The target was chorismate mutase from Chloroflexota.

Target sequence: MANFIRGVKGATTATSNSPEDILEATEDLMLELIKCNNIEEKDVASVQFTTTKDLNAEFPAVVAREKIKWNNVPLMCSHEFDKPEALEKCIRILILWNTEKSQEDIIHLYTKKAKVLRPDISNKNK

Starting minibinder sequence: GNHYFLSIFKVKSFGEDKLLAILYKGGKLIIMLVDDEEVTTLTTNVSYDDVLSVVKEFVKENKIKNVKLLQVEGKDDAKAVVDFLKKQ

All structures and binding effects described here were computed rather than measured, and would need to be confirmed by experiment.

## Round 1: Leu19Val and Leu23Ile

The Leu19Val/Leu23Ile variant was predicted to bind far less tightly than its parent, the starting design. On binder strand 2, Leu19 had rested against target Lys113 and Val116, and Leu23 against target Pro119 and Asp120. The variant could not be placed reliably. Beta-branched side chains may have fitted these sites poorly, but the two effects were not separated, and neither substitution was kept.

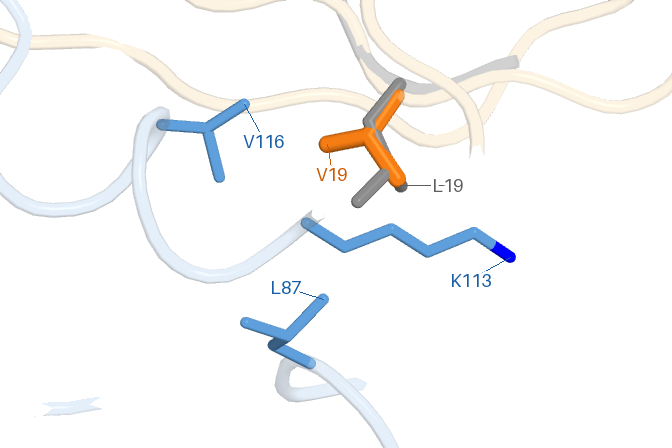
Binder Leu19Val with target Leu87, Lys113 and Val116, showing the old side chain in gray, the new one in orange and target residues in blue. Here and below, any dashes link polar atoms that lie close in one sampled model; a bond that most other predictions lack is treated as absent in the text.

## Round 2: Leu19His and Gln71Arg

Modelling of Leu19His with Gln71Arg indicated impaired binding, and the parent was retained. Binder His19 still met target Val116 but exchanged Lys113 for Leu87, while binder Met32 lost target Lys115. Binder position 71 only grazed target Leu117 as either residue. A polar ring replacing leucine was therefore the likelier cause, although it was not tested alone.

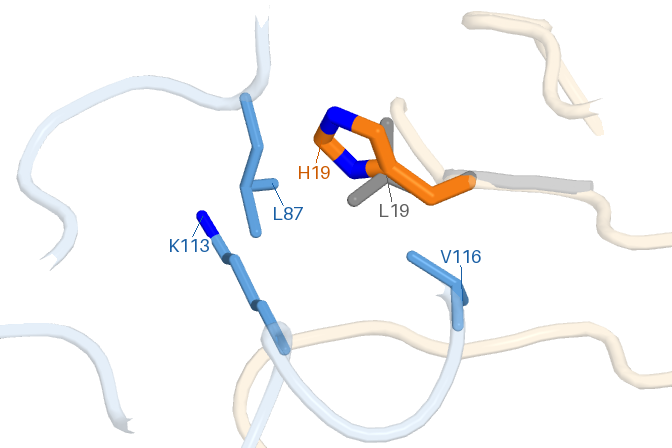
Binder Leu19His with target Leu87, Lys113 and Val116.

## Round 3: Leu23Gln and Val39Glu

Leu23Gln and Val39Glu on the binder raised predicted binding, and this variant became the parent. Gln23 preserved the packing against target Pro119 and Asp120 and added a hydrogen bond to the Asp120 backbone. On strand 4, where Val39 had lain against target Lys115, Glu39 formed salt bridges with target Lys115 and Lys126.

Binder Lys25 also gained a salt bridge to target Asp120, while approaching the like-charged Arg118. Binder Met32 lost target Ser122, and binder Val34 loosened from target Lys113 and Val116. The new polar interactions presumably outweighed these costs.

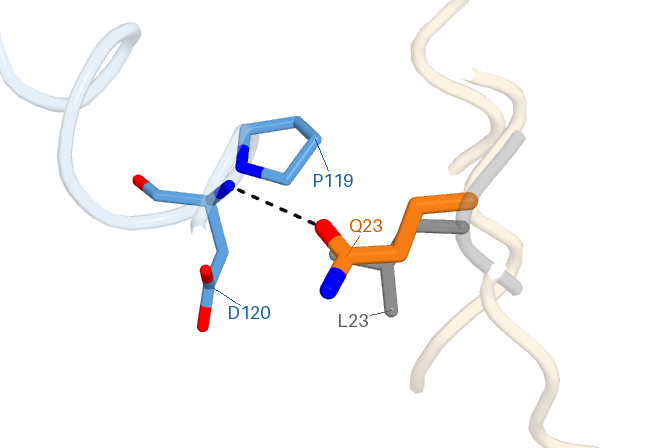
Binder Leu23Gln with target Pro119 and Asp120.

## Round 4: Val34Ala

With Val34Ala, the modelled complex seemed more loosely bound, and the substitution was dropped. Val34, on binder strand 3, had only brushed target Lys113 and Val116, and alanine made no lasting contact. Valine may have helped enclose the nonpolar patch or, as a good strand former, steadied the sheet.

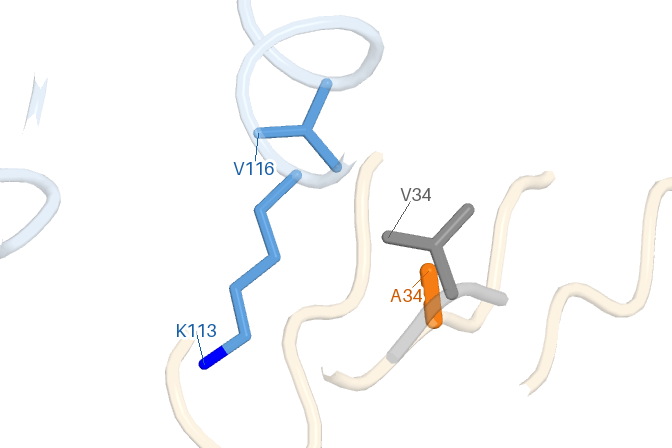
Binder Val34Ala with target Lys113 and Val116.

## Round 5: Lys10Asn and Met32Tyr

The Lys10Asn/Met32Tyr variant was expected to bind much less tightly than the parent and was set aside. Binder Asn10 lost the salt bridge to target Glu88. Binder Met32 had covered target Lys115, Val116 and Pro119, whereas Tyr32 lay against Pro119, Ser122 and Asn123, hydrogen bonding to the backbone of the latter two. Binder Ile8 also lost target Leu117. The added hydrogen bonds apparently did not repay the combined loss of charge pairing and nonpolar packing.

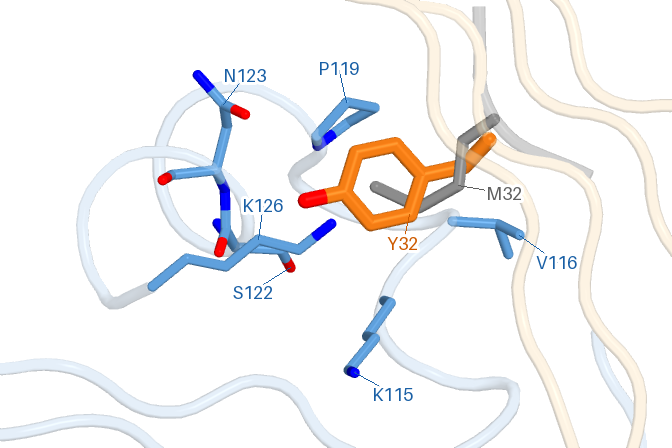
Binder Met32Tyr with target Lys115, Val116, Pro119, Ser122, Asn123 and Lys126.

## Round 6: Leu6His

Modelling of Leu6His indicated essentially unaltered binding, so the parent stood. On binder strand 1, histidine retained leucine's contact with target Pro119, reached Leu117 and hydrogen bonded to the backbone of Val116. The cost of burying a polar ring may have cancelled these gains.

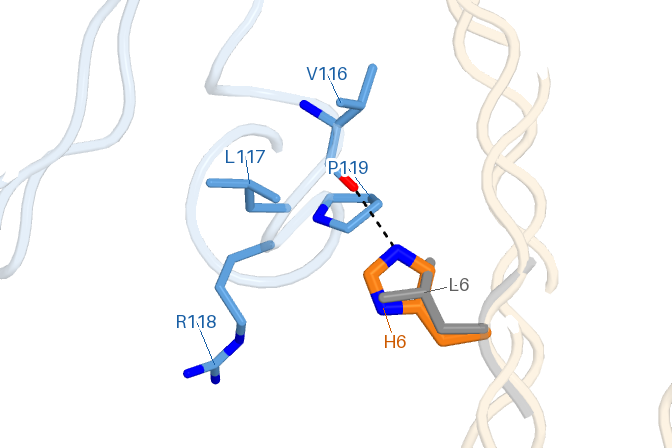
Binder Leu6His with target Val116, Leu117, Arg118 and Pro119.

## Round 7: Glu37Asp and Thr44Val

Glu37Asp and Thr44Val on the binder sent predicted binding sharply down, and neither was kept. Neither Glu37, in a loop, nor Thr44, on strand 4, had made a persistent contact with the target, yet the variant had no dependable binding mode. The contacts did not explain this result.

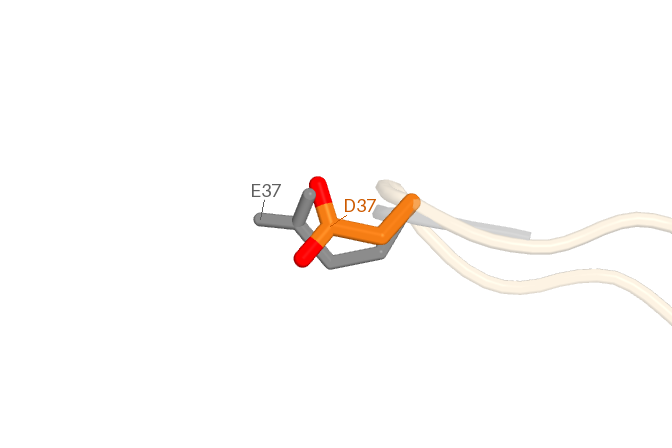
Binder Glu37Asp, with the variant laid onto the parent's pose and no target residue near enough to draw.

## Round 8: Lys28Glu

With Lys28Glu, the modelled complex seemed more tightly bound, and the variant became the parent. This strand 3 position had no stable target contact before or after, although binder Ile30 gained packing against target Asp120. The charge reversal may have suited a target site rich in lysine and arginine, acting at a distance.

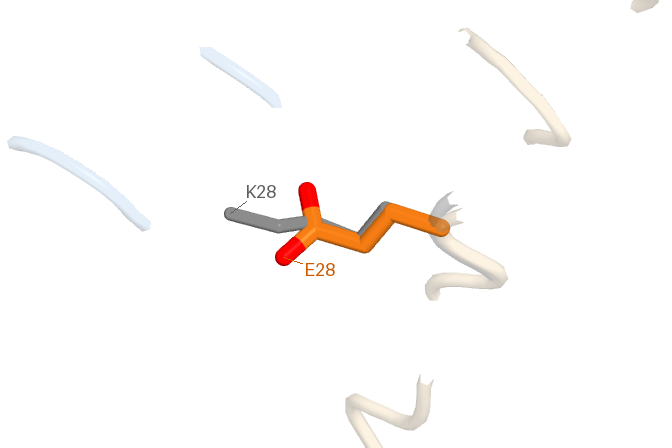
Binder Lys28Glu, with no target residue near enough to draw.

## Round 9: Lys68Asn

The Lys68Asn variant was predicted to bind about as well as the parent and was not carried forward. Lys68, on binder strand 5, had leaned on target Glu85, while the shorter asparagine had no consistent partner. That contact thus appeared dispensable.

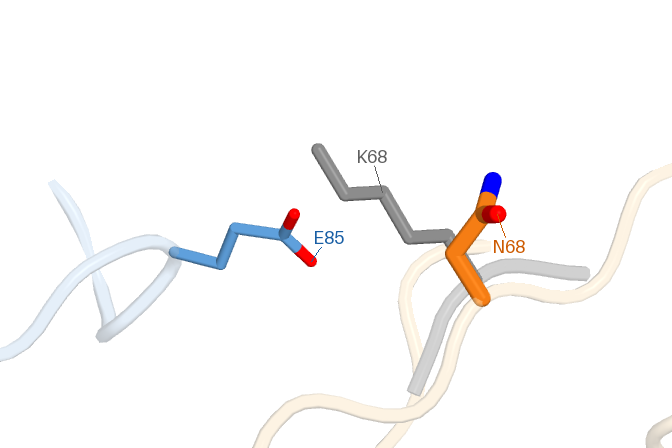
Binder Lys68Asn with target Glu85.

## Round 10: Leu70Tyr

The computed result for Leu70Tyr was impaired binding, and leucine was retained. On binder strand 5, Leu70 had made a backbone hydrogen bond to target Lys83 and touched Glu85. Tyrosine lay against target Glu85 and Leu87 but lacked the hydrogen bond. Its rigid ring may have been awkward to accommodate beside this target loop.

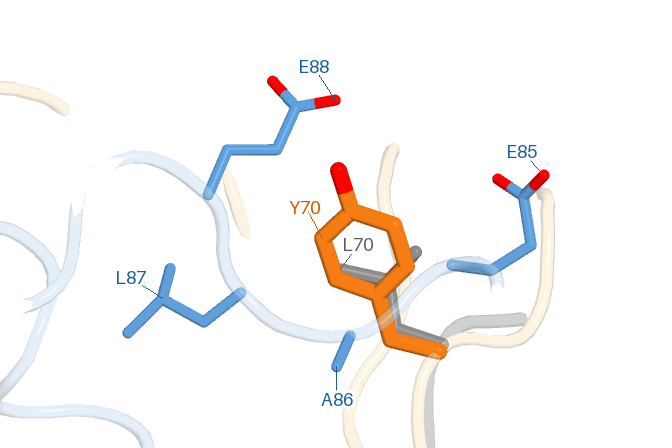
Binder Leu70Tyr with target Glu85, Ala86, Leu87 and Glu88.

## Round 11: Glu39Val

Glu39Val on the binder lowered predicted binding greatly, and glutamate stayed. Restoring the starting valine removed the salt bridges to target Lys115 and Lys126 and left this position without a regular contact. The binder shifted, and its Leu70 lost target Glu85. This single reversion suggested that Glu39 anchored the pose and had contributed to the gain in round 3.

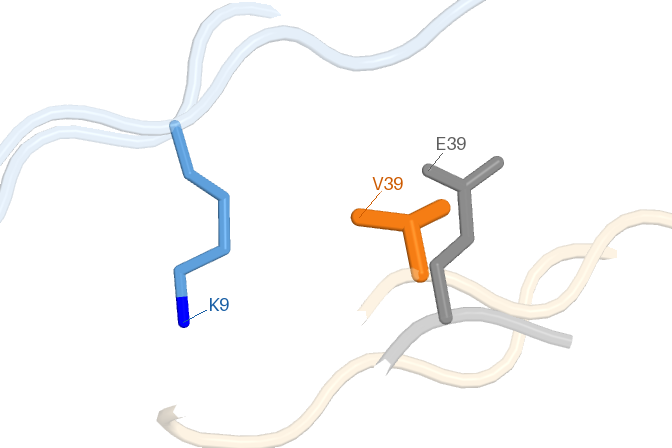
Binder Glu39Val with target Lys9, the parent binder laid onto the new pose.

## Round 12: Ala21Trp

With Ala21Trp, the modelled complex seemed far more loosely bound, and the parent was kept. The methyl group of Ala21, on binder strand 2, had sat against target Val116. No reliable arrangement emerged with tryptophan, probably because the indole had no room between the two surfaces.

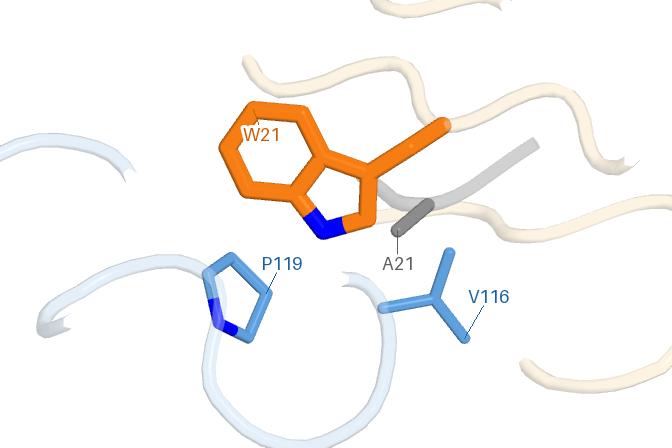
Binder Ala21Trp with target Val116 and Pro119.

## Round 13: Ala21Lys

The Ala21Lys variant was expected to bind far less tightly than the parent and was discarded. The close fit against target Val116 gave way to an uncertain placement of the binder. Lysine is flexible but still much larger than alanine, and it would also have brought a charge against a nonpolar surface.

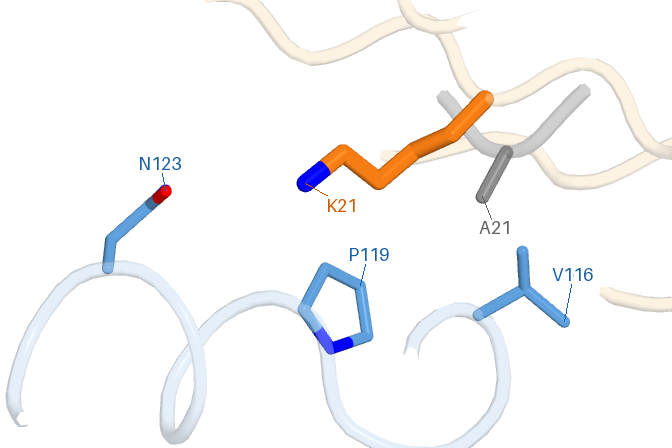
Binder Ala21Lys with target Val116, Pro119 and Asn123.

## Round 14: Leu70Met

Modelling of Leu70Met indicated improved binding, and this variant became the parent. Binder Met70 packed against target Leu87, giving up the Glu85 contact and the backbone hydrogen bond to Lys83. Tyrosine had also reached Leu87 and lost that bond, so neither change alone explained the outcome. The slender, flexible methionine may have settled against Leu87 with less strain.

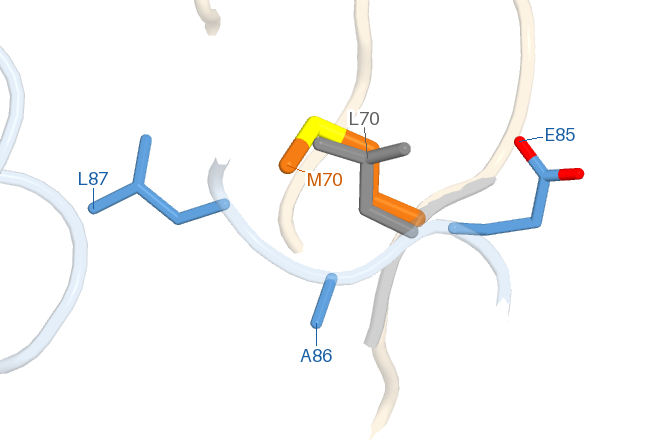
Binder Leu70Met with target Glu85, Ala86 and Leu87.

## Round 15: Asp36Trp

Asp36Trp on the binder brought predicted binding far below that of the parent, which was retained. Asp36, in a loop, had only skimmed target Thr13 and Lys113. The variant adopted a different pose, with its tryptophan against target Gln48, Thr50, Arg92 and Leu94. The exposed aromatic group may have favored another surface that was a poor replacement for the original site.

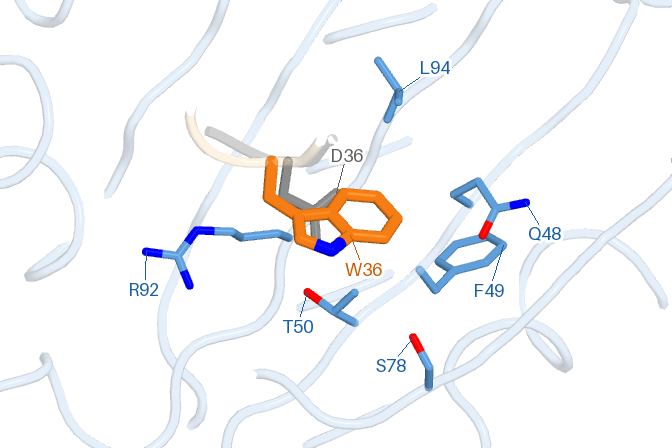
Binder Asp36Trp with target Gln48, Thr50, Arg92 and Leu94, the parent binder laid onto the new pose.

## Round 16: Ala21Phe and Ile30Trp

With Ala21Phe and Ile30Trp, the modelled complex seemed much more loosely bound, and neither was adopted. Binder Phe21 met target Pro119 instead of Val116. On binder strand 3, Trp30 kept target Pro119, lost Asp120 and extended to Ser122, Asn123 and Lys126. Binder Ile8 lost target Leu117, and binder Gln23 lost both its packing against target Pro119 and its hydrogen bond to Asp120. The rings probably wedged the surfaces apart, although their separate effects were unresolved.

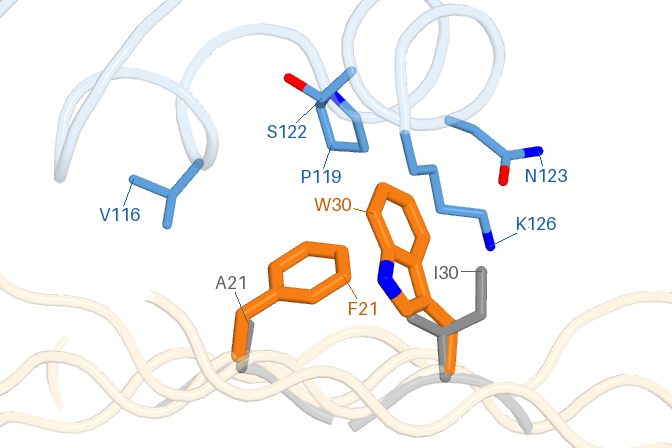
Binder Ile30Trp and Ala21Phe with target Val116, Pro119, Ser122, Asn123 and Lys126, the parent binder laid onto the new pose.

## Round 17: Gln23Tyr

The Gln23Tyr variant was predicted to bind about as well as the parent, and glutamine remained. Binder Tyr23 still lay against target Pro119 and Asp120 but lacked the hydrogen bond to the Asp120 backbone. Binder Lys25 lost both its salt bridge to target Asp120 and its unfavorable proximity to Arg118. Ring packing and reduced repulsion may have offset the lost polar interactions.

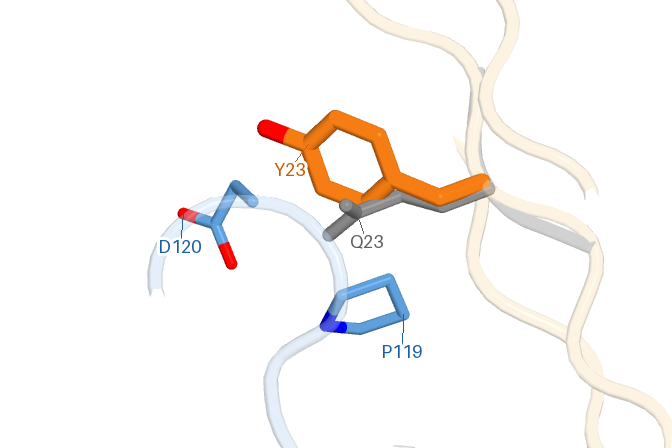
Binder Gln23Tyr with target Pro119 and Asp120.

## Round 18: Ala21Ile

The computed result for Ala21Ile was severely impaired binding, and alanine was kept. Whereas binder Ala21 had fitted against target Val116, the isoleucine variant could not be positioned with confidence. Since even an aliphatic replacement fared badly, size appeared to be the main constraint.

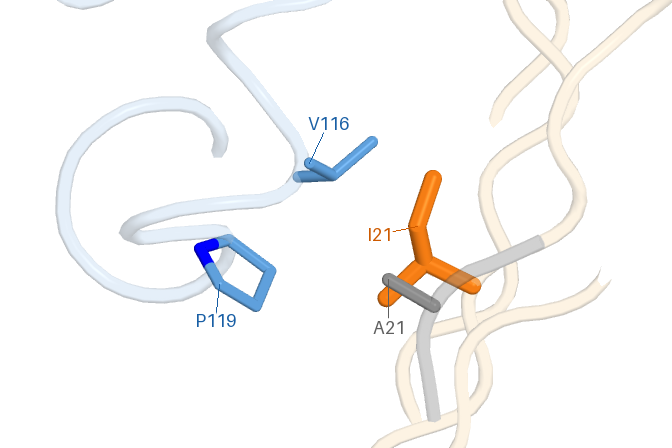
Binder Ala21Ile with target Val116 and Pro119.

## Final design

The best design was the round 14 variant, carrying Leu23Gln, Lys28Glu, Val39Glu and Leu70Met. It was predicted to bind far better than the starting design, and its interface was modelled with confidence.

Final sequence: GNHYFLSIFKVKSFGEDKLLAIQYKGGELIIMLVDDEEETTLTTNVSYDDVLSVVKEFVKENKIKNVKLMQVEGKDDAKAVVDFLKKQ

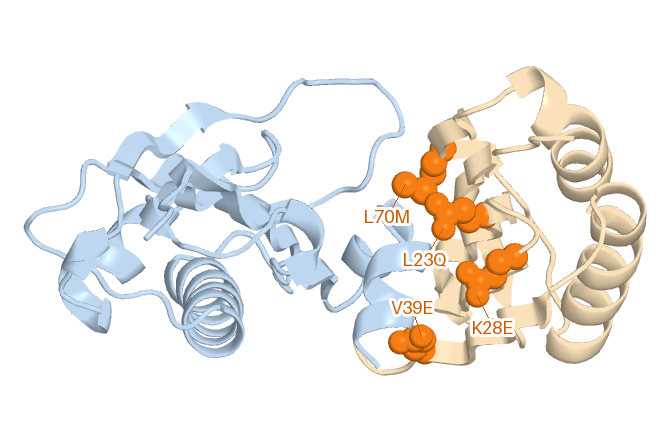
The whole final complex, with the target in pale blue, the binder in pale orange and side chains that differ from the start as orange spheres.

## What the predictions favored

The predictions favored a largely aliphatic sheet laid against the helical target segment around Val116, Leu117 and Pro119. Binder Leu6, Ile8, Leu19, Ile30 and Met32 supplied this surface, with Val34 at its edge and a small alanine at position 21 against target Val116. At binder position 70, facing target Leu87, flexible methionine was preferred to leucine or tyrosine.

Around this patch, the clearest preference was for an acidic residue at binder position 39, paired with target Lys115 and Lys126. Glutamate was also preferred to lysine at binder position 28. Binder Lys10 and Lys25 paired with target Glu88 and Asp120, and binder Thr41 and Thr43 hydrogen bonded to target Lys126 and Asn123, respectively, though none of these was tested alone. The binder tolerated histidine at position 6, tyrosine at 23 and asparagine at 68.

The predictions argued against enlarging binder Ala21, removing the charge of Glu39, trimming Val34, or placing tryptophan at position 36 or tyrosine at 70. Replacements of binder Lys10, Leu19, Ile30, Met32, Glu37 and Thr44, as well as isoleucine at position 23, were also disfavored, but only on the evidence of paired substitutions.